# An antibody Fv against a metallo-beta-lactamase domain protein

The target was a metallo-beta-lactamase domain-containing protein from Phocaeicola vulgatus, and the sequence used may be only one domain of it. The site comprised a helix, the loop following it and nearby strands.

Target sequence: MHAILNTFKSGVGDCVFMRLIKDDATFSIMIDCGKYTPEINLFIKEKLHKHIDLLIVTHIDDDHINGVCEMLIAMPEITIGKIFYNCYQLLSGEGAF

Starting Fv: VH: QVQLQESGPGLVKPSETLSLTCTVSGFSVRGNLWSWIRQPPGKGLEWIGYIYNPDLQNFHSPLKSRVTISVDTSKNQFSLKLSSVTAADTAVYYCAKPPFVFARGRVNPAAIMYWGQGTLVTVSS VL: DIQMTQSPSSLSASVGDRVTITCRASENIYDFLAWYQQKQGKAPKLLLYAADVLADGVPSRFSGSGSGTDYTLTISSLQPEDFATYFCQHNFSNTRTFGQGTKLEIK

Predicted structure:
Amino acid sequence: MHAILNTFKSGVGDCVFMRLIKDDATFSIMIDCGKYTPEINLFIKEKLHKHIDLLIVTHIDDDHINGVCEMLIAMPEITIGKIFYNCYQLLSGEGAF
Amino acid sequence: QVQLQESGPGLVKPSETLSLTCTVSGFSVRGNLWSWIRQPPGKGLEWIGYIYNPDLQNFHSPLKSRVTISVDTSKNQFSLKLSSVTAADTAVYYCAKPPFVFARGRVNPAAIMYWGQGTLVTVSS
Amino acid sequence: DIQMTQSPSSLSASVGDRVTITCRASENIYDFLAWYQQKQGKAPKLLLYAADVLADGVPSRFSGSGSGTDYTLTISSLQPEDFATYFCQHNFSNTRTFGQGTKLEIK
Repeated sequence: MHAILNTFKSGVGDCVFMRLIKDDATFSIMIDCGKYTPEINLFIKEKLHKHIDLLIVTHIDDDHINGVCEMLIAMPEITIGKIFYNCYQLLSGEGAF
Repeated sequence: QVQLQESGPGLVKPSETLSLTCTVSGFSVRGNLWSWIRQPPGKGLEWIGYIYNPDLQNFHSPLKSRVTISVDTSKNQFSLKLSSVTAADTAVYYCAKPPFVFARGRVNPAAIMYWGQGTLVTVSS
Repeated sequence: DIQMTQSPSSLSASVGDRVTITCRASENIYDFLAWYQQKQGKAPKLLLYAADVLADGVPSRFSGSGSGTDYTLTISSLQPEDFATYFCQHNFSNTRTFGQGTKLEIK
């Protein structure tokens, strides 16, 4: 198993992506995002195929969550497996935030 | 607790611009999604549009050419301008905040959880 | 824009009745549908989101069902405080259109 780490500069807080690859299986992780950019949009389309297995939002302040909110508004077709929100809440079924 | 309060003129002349402000308390206006909805007297709800920031906004197609929504972070307010009004624009106007909803493996800005009390704007000579 | 069609436009019912209201979307909205109750002179109140999830504080006599393009709001035993107008709204795409509403009146 190996991991690919992609960090995108956003000016306010970075957007971090990790892909865990074992054999022919890939598990994608997004950890926070300060600003959603065209570069990140293209990355999600081409490398993640509009799917994130685990979205982690460590804090609810702007430099961690703003780019996540922008992504969700700009790419409503994106699919997400699970959300770990505000350091201790796991969303795997239904919920609002 | 979140509170939304509409303010602005209750009477606007035809062909002029309707201008409303929503004052937000309990949340920062920055970093949240904000919406305007209207309801003509005795009729149904009409979604006008939403804004997150200047690059992420959308409007009901029939209104799009006449609508501007903007955010003022210094006053913690967001606003609606509707140009070239007619009697058909007479309505109760609501400001509102939807949450993000996670369901079925998707997350969308969705159901409106917080509504202002509404303000009637009459378009009349 | 996704069109939302509610049926019926008005309905008369008695306390204790089971009431159903339907909402049809012009295309698949993937269960991203909300239901609102509005009493005369008041702002709307959220009842359900995600087609079948009750909002906090909403009585269990309210329920939602459906998928794809066809959705239903059910009130299992109508109470006097349930006489109101009901609206559906989709929240799937970049628009947020409402159904035209269903007025529920006492018989």

All structures and changes in binding were predicted by computation, and none was checked by measurement. Numbering is sequential along each chain. Binder residues are marked heavy or light, and all others belong to the target. Each variant was built on the best design so far, called the template.

## CDR-H2 at the helix

The first variant had leucine in place of heavy Tyr52, which hydrogen-bonded to target Asn66 and lay against Cys69, Glu70 and Ile73. Provided this leucine was present, the binder's hold was predicted to loosen. No reliable bound structure emerged, so a need for the tyrosine's ring or hydroxyl could only be inferred. The starting design remained the template.

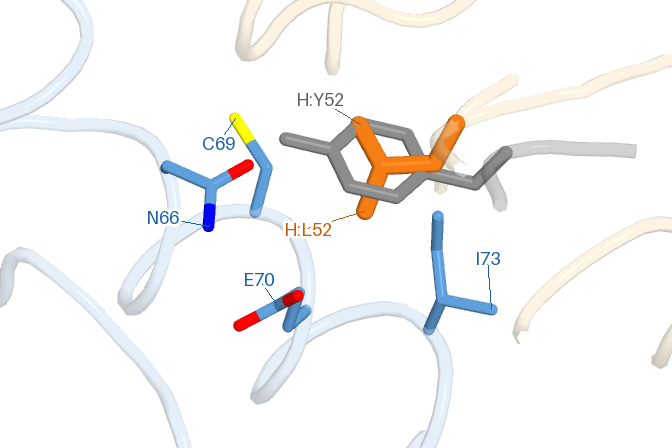
Leucine (orange) in place of heavy Tyr52 (gray), with target Asn66, Cys69, Glu70 and Ile73 (blue). Here and below, any dashes link polar atoms that lie close in one sampled model; only those that persist from model to model count as bonds in the text.

## CDR-H3 between helix and strands

Glutamate was put in place of heavy Pro99, which rested on target Ala96. The model's output for this mutation was improved binding. The glutamate lay against target Phe97, light Ala50 gained contact with Glu94, and heavy Arg106 left Thr79. No salt bridge appeared, so release of proline's backbone constraint may have mattered more than charge. This variant became the template.

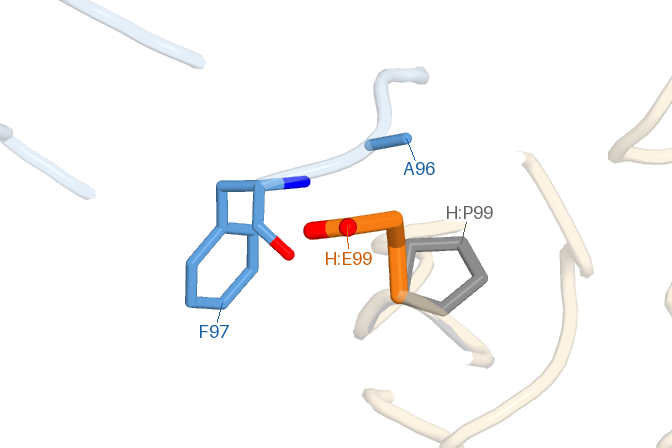
Glutamate in place of heavy Pro99, with target Ala96 and Phe97.

Next came leucine in place of heavy Phe100 and tryptophan in place of heavy Phe102. The former ring touched target Cys69, Leu72, Ile73 and Phe97, and the latter Ile80, Ile83, Leu91 and Ser92. The predicted effect on binding, judged against the template, was a reduction. Leucine kept its predecessor's partners, while tryptophan packed only against Ile83 and Gly93. The indole may have been too bulky, though neither mutation was tested alone.

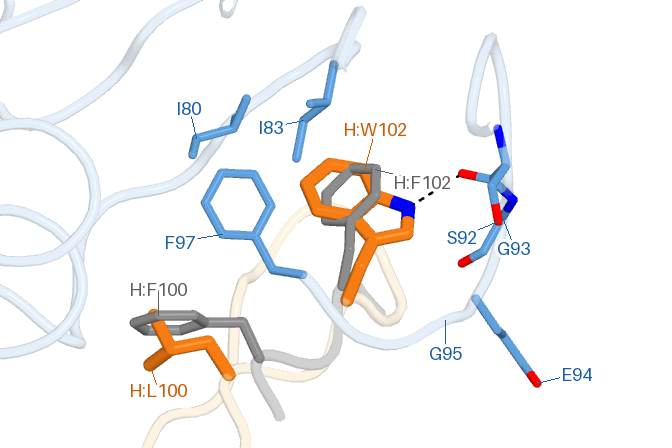
Tryptophan in place of heavy Phe102 and leucine in place of heavy Phe100, with target Ile80, Ile83, Gly93 and Phe97.

Isoleucine in place of heavy Phe100, within the same hydrophobic patch, was paired with proline in place of heavy Gly105, whose backbone hydrogen-bonded to that of target Ile80. This variant was a far weaker predicted binder than the template. It could not be placed confidently on the target. Isoleucine branches close to the backbone, and proline restricts it and lacks an amide hydrogen, so either could have distorted the loop.

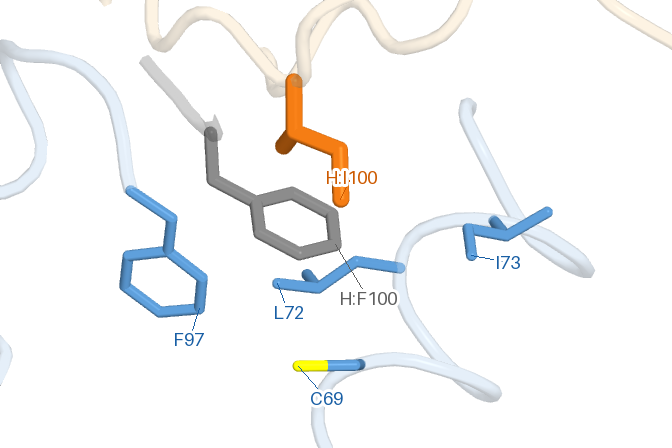
Isoleucine in place of heavy Phe100, with target Cys69, Leu72, Ile73 and Phe97.

## The heavy-chain loops across the site

Serine went in place of heavy Arg30, which formed a salt bridge with target Asp62, and valine in place of heavy Leu56, which touched Glu70, Ile73 and Ala74. Modelled binding after these mutations deteriorated. Serine found no lasting partner and valine fell short of Ala74. Either loss may have outweighed a new salt bridge between heavy Asp55 and target Lys35.

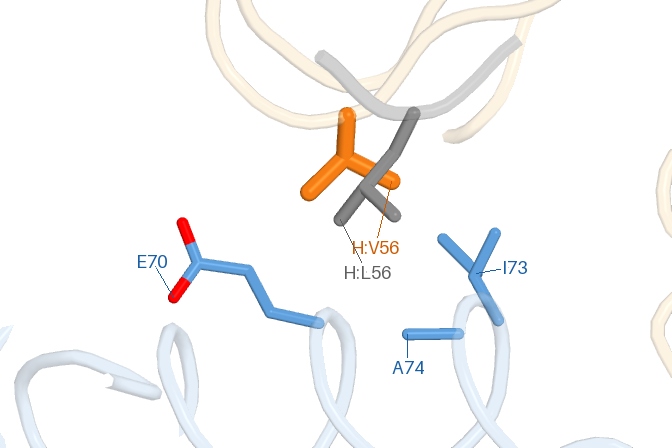
Valine in place of heavy Leu56, with target Glu70, Ile73 and Ala74.

Another variant had tyrosine in place of both heavy Leu56, on the target helix, and heavy Phe102, against Ile80, Ile83, Leu91 and Ser92. With both tyrosines present, the binder's hold was expected to tighten. Heavy Tyr56 kept the leucine's partners. Heavy Tyr102 preserved the ring's packing, added Gly93 and hydrogen-bonded to the backbone of Ile80 and Gly81. A hydroxyl plausibly suited this hydrophobic spot edged by polar backbone, although the credit could not be divided. Both mutations entered the template.

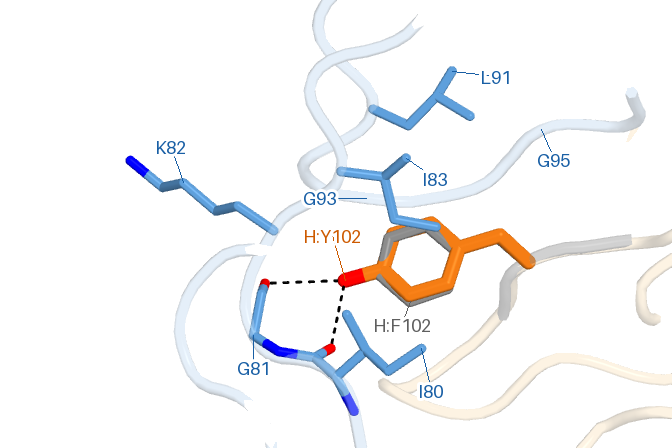
Tyrosine in place of heavy Phe102, with target Ile80, Gly81, Ile83, Leu91 and Gly93.

Leucine in place of heavy Tyr52 was tried on this template too, where the tyrosine still bonded to target Asn66. The model returned impaired binding. Leucine stayed against Cys69, Glu70 and Ile73 but could not make the hydrogen bond, suggesting that an aliphatic contact alone was insufficient here.

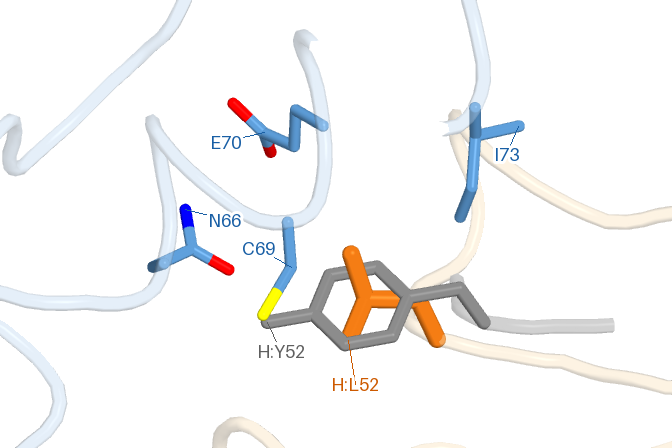
Leucine in place of heavy Tyr52, with target Asn66, Cys69, Glu70 and Ile73.

Tyrosine in place of heavy Leu33, which grazed target Ile73, came with tryptophan in place of heavy Tyr56, which covered Glu70, Ile73 and Ala74. Relative to the template, the computed effect was a large reduction in binding. Heavy Tyr33 made no stable contact. The tryptophan reached target Tyr36 and hydrogen-bonded to Glu70, but left Ile73. The added bulk may have spoiled the fit along the helix despite the new bond.

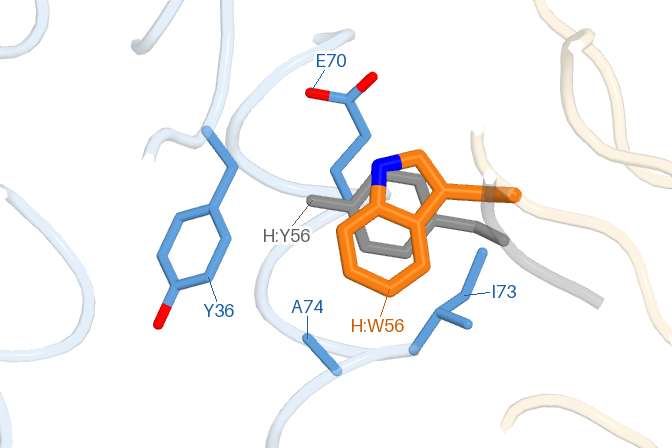
Tryptophan in place of heavy Tyr56, with target Tyr36, Glu70, Ile73 and Ala74.

Leucine was placed at heavy Tyr102 and asparagine at heavy Gly105, both of which had hydrogen-bonded to the backbone of target Ile80. This variant was predicted to bind far more weakly than the template. Asparagine retained the backbone bond. Leucine lost the bonds to Ile80 and Gly81 and the packing against Ile80, Ile83 and Leu91. That seemed the likelier cause, though losing glycine's flexibility could have contributed.

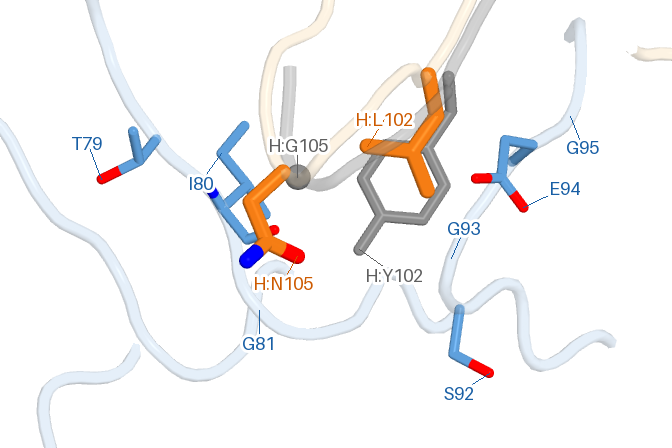
Leucine in place of heavy Tyr102 and asparagine in place of heavy Gly105, with target Ile80, Gly81, Ser92 and Gly93.

Proline in place of heavy Asp55 accompanied alanine in place of heavy Val101. The aspartate had only brushed target Lys35, and the valine Gly95 and Ala96. Predicted binding declined after these mutations. Alanine kept its faint contacts, proline had no steady partner, and heavy Asn53 switched its hydrogen bond from Glu70 to Asn66. Proline may have reshaped CDR-H2, but its part was not isolated.

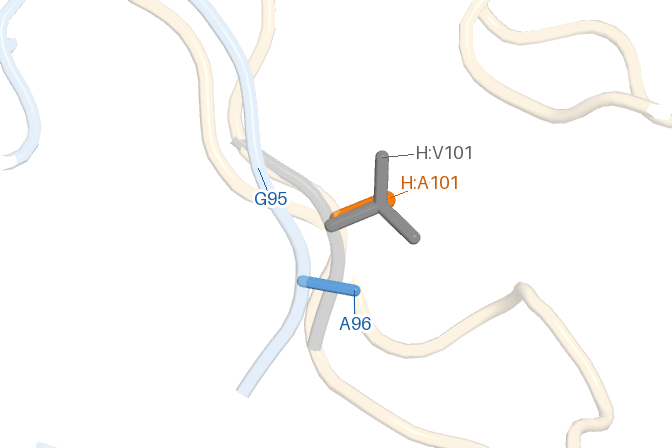
Alanine in place of heavy Val101, with target Gly95 and Ala96.

A single mutation put tyrosine in place of heavy Val101, at the fringe of target Gly95 and Ala96. Provided the tyrosine was there, the modelled hold loosened. The ring settled against Ala96, while light Tyr49 lost that residue and heavy Tyr56 lost Ala74. The larger side chain may have gained its contact by crowding a neighbour.

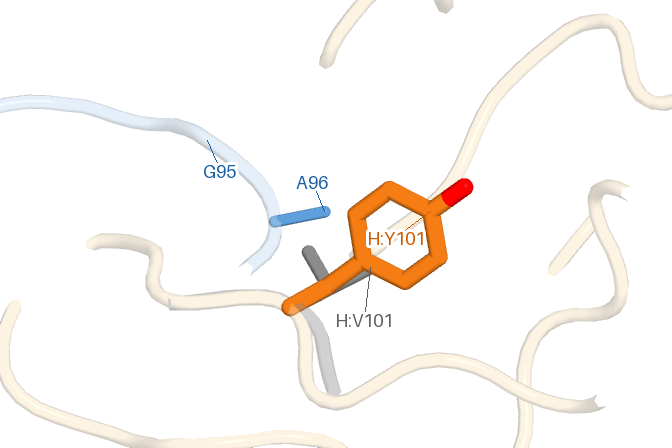
Tyrosine in place of heavy Val101, with target Gly95 and Ala96.

Phenylalanine went in place of heavy Tyr52, the partner of target Asn66, and isoleucine in place of heavy Phe100, which bridged the helix and Phe97. The model's output was severely impaired binding. Phenylalanine kept the helix packing without the Asn66 bond. Isoleucine made only glancing contacts and lost the backbone bond to Phe97, while heavy Tyr102 no longer packed against Ile80 or Ser92. CDR-H3 had probably become poorly seated, perhaps compounding the missing hydroxyl.

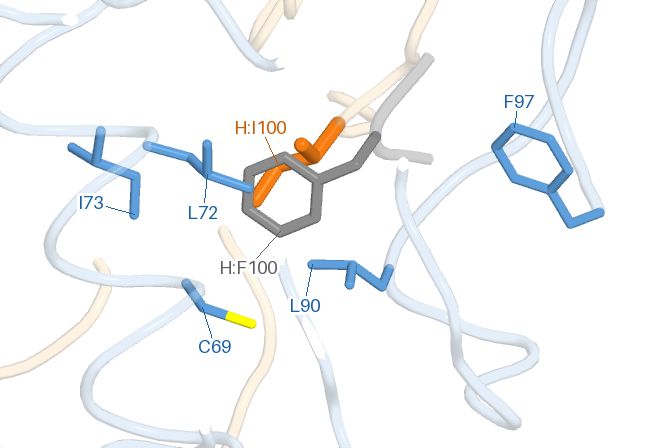
Isoleucine in place of heavy Phe100, with target Cys69, Leu72, Ile73, Leu90 and Phe97.

Leucine in place of heavy Tyr56, on the helix, and proline in place of heavy Glu99, against target Phe97, restored two starting residues. The predicted effect, judged against the template, was a steep drop in binding. Leucine touched the same residues as tyrosine, proline returned to Ala96, and light Tyr49 lost Ala96. These modest shifts did not explain so large a drop. Heavy Tyr102 was still present, so it apparently could not sustain the earlier gains alone.

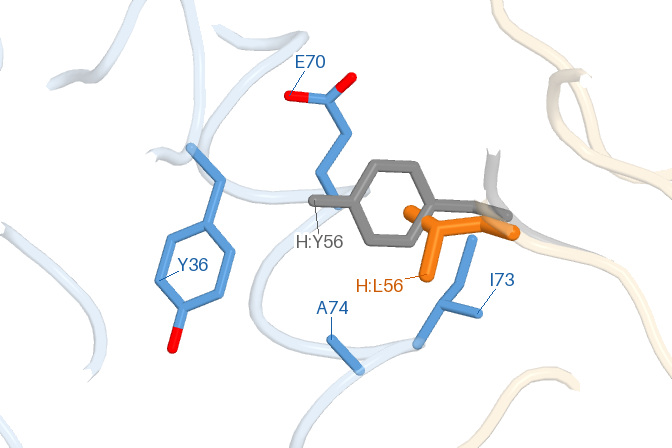
Leucine in place of heavy Tyr56, with target Tyr36, Glu70, Ile73 and Ala74.

Methionine in place of heavy Phe100 and histidine in place of heavy Tyr102 changed the rings lying against the target helix and around Ile83, respectively. This variant was modelled as a much weaker binder than the template. Methionine kept the packing but lost the backbone bond to Phe97. Histidine retained only a bond to Ile80 and contact with Ile83, giving up the backbone pairing with Gly95. The original rings may have helped align the loop with the target strand.

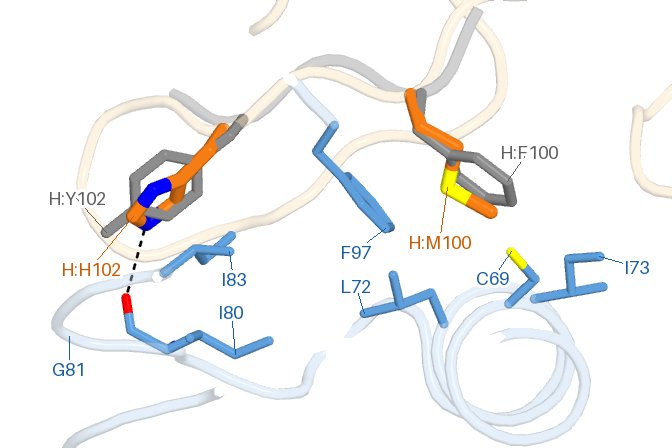
Histidine in place of heavy Tyr102 and methionine in place of heavy Phe100, with target Leu72, Ile73, Ile80, Ile83 and Phe97.

Valine was tried alone in place of heavy Tyr56, which spanned target Glu70, Ile73 and Ala74. Computed binding deteriorated after this mutation. Valine again missed Ala74, and the hydrogen bond to Asn66 passed from heavy Tyr52 to heavy Asn53. A short, branched side chain probably changed how CDR-H2 sat on the helix.

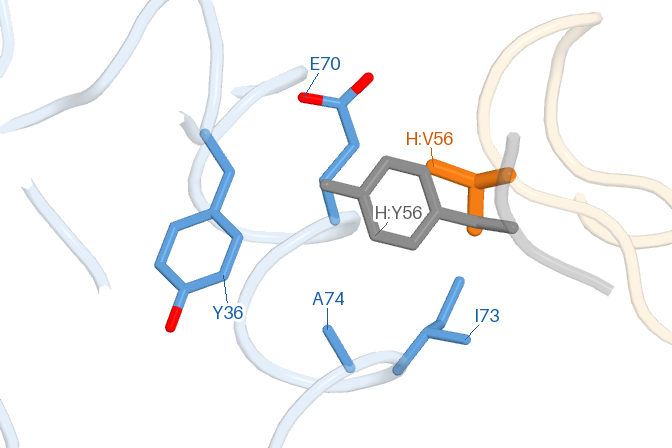
Valine in place of heavy Tyr56, with target Tyr36, Glu70, Ile73 and Ala74.

## CDR-L3 beside the target loop

Glycine went in place of light Ser93 and threonine in place of light Asn94. Both old residues skimmed target Pro76, and the asparagine also Ile73. Provided both mutations were present, the hold was predicted to tighten. Glycine still only skimmed Pro76, and threonine had no persistent contact. Elsewhere, heavy Arg106 packed against Glu77 and bonded to its backbone, heavy Val101 settled on Ala96, and heavy Tyr56 left Ala74. The benefit may therefore have been indirect, through the seating of CDR-H3. Both mutations joined the template.

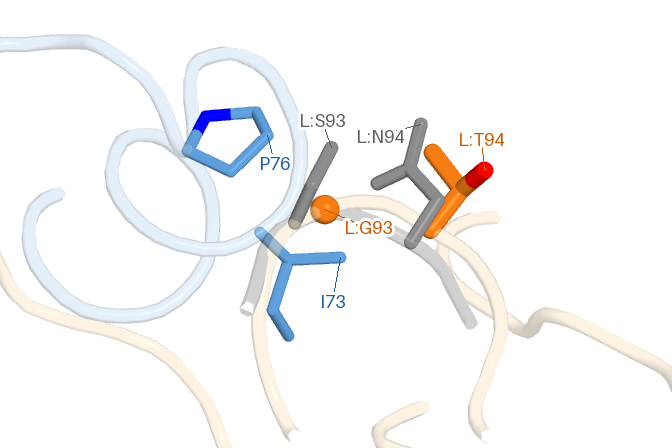
Glycine in place of light Ser93 and threonine in place of light Asn94, with target Ile73 and Pro76.

## Heavy-chain contacts with helix and loop

Leucine in place of heavy Tyr52, bonded to target Asn66, was combined with asparagine in place of heavy Gly105, paired with Ile80. The model reported greatly impaired binding. Leucine touched Asn66 without bonding and left Ile73. Asparagine kept the Ile80 pairing, but heavy Arg106 and heavy Asn108 lost their bonds to the backbone of Glu77 and Pro76, and heavy Asp55 lost its salt bridge to Lys35. Both binder loops seemed disturbed.

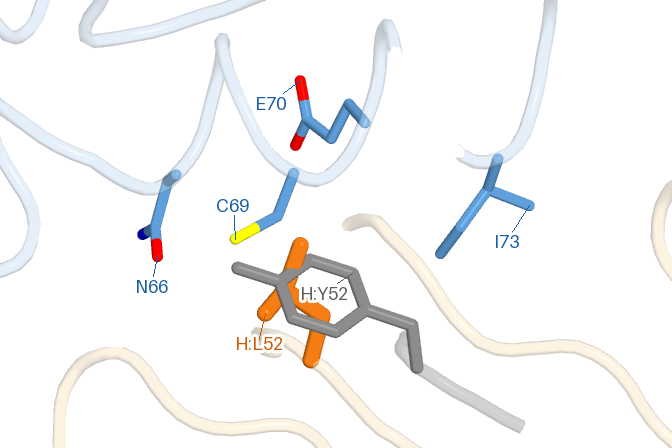
Leucine in place of heavy Tyr52, with target Asn66, Cys69, Glu70 and Ile73.

## The light-chain framework

Glycine was put in place of light Tyr49, which lay over target Gly95 and Ala96. The predicted effect on binding, compared with the template, was about neutral. Glycine made no lasting contact, suggesting that the ring's packing contributed little overall. The template kept its tyrosine.

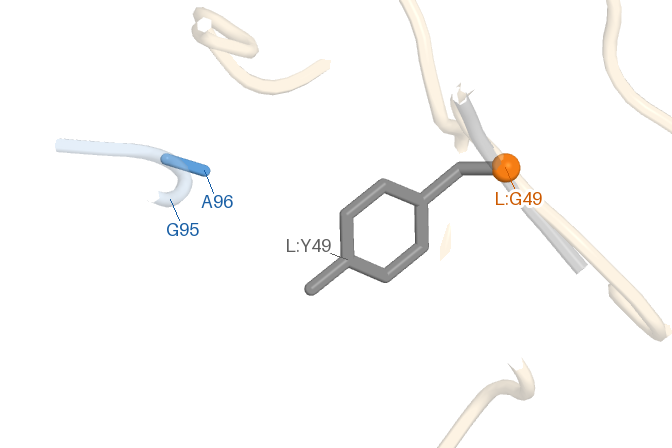
Glycine in place of light Tyr49, with target Gly95 and Ala96.

## The whole interface

The best design carried heavy Tyr56, heavy Glu99, heavy Tyr102, light Gly93 and light Thr94. It was predicted to bind far better than the starting Fv, with a confidently modelled interface.

Final Fv: VH: QVQLQESGPGLVKPSETLSLTCTVSGFSVRGNLWSWIRQPPGKGLEWIGYIYNPDYQNFHSPLKSRVTISVDTSKNQFSLKLSSVTAADTAVYYCAKPEFVYARGRVNPAAIMYWGQGTLVTVSS VL: DIQMTQSPSSLSASVGDRVTITCRASENIYDFLAWYQQKQGKAPKLLLYAADVLADGVPSRFSGSGSGTDYTLTISSLQPEDFATYFCQHNFGTTRTFGQGTKLEIK

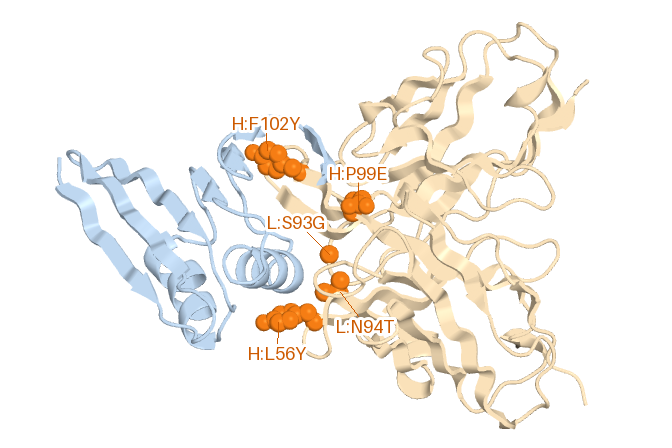
The final complex, with the target pale blue, the binder pale orange and side chains that differ from the start as orange spheres.

Along the target helix, the predictions favored tyrosine at heavy 52, combining packing with a hydrogen bond to Asn66, and tyrosine at heavy 56, over Glu70 and Ile73. In CDR-H3 they favored phenylalanine at heavy 100, between the helix and Phe97, tyrosine at heavy 102, reaching the backbone of Ile80 and Gly81, and glycine at heavy 105, although these three were only ever changed in paired mutations. Glutamate was preferred to proline at heavy 99, and light Gly93 with light Thr94 helped despite little direct contact.

The predictions argued against leucine at heavy 52, valine at heavy 56 and tyrosine at heavy 101. Paired mutations also cautioned against isoleucine at heavy 100 and tryptophan at heavy 56 or heavy 102. Overall, they favored six-membered aromatic rings on the target's hydrophobic patches, hydroxyls where polar partners lay within reach, and a CDR-H3 backbone able to pair with the target's own.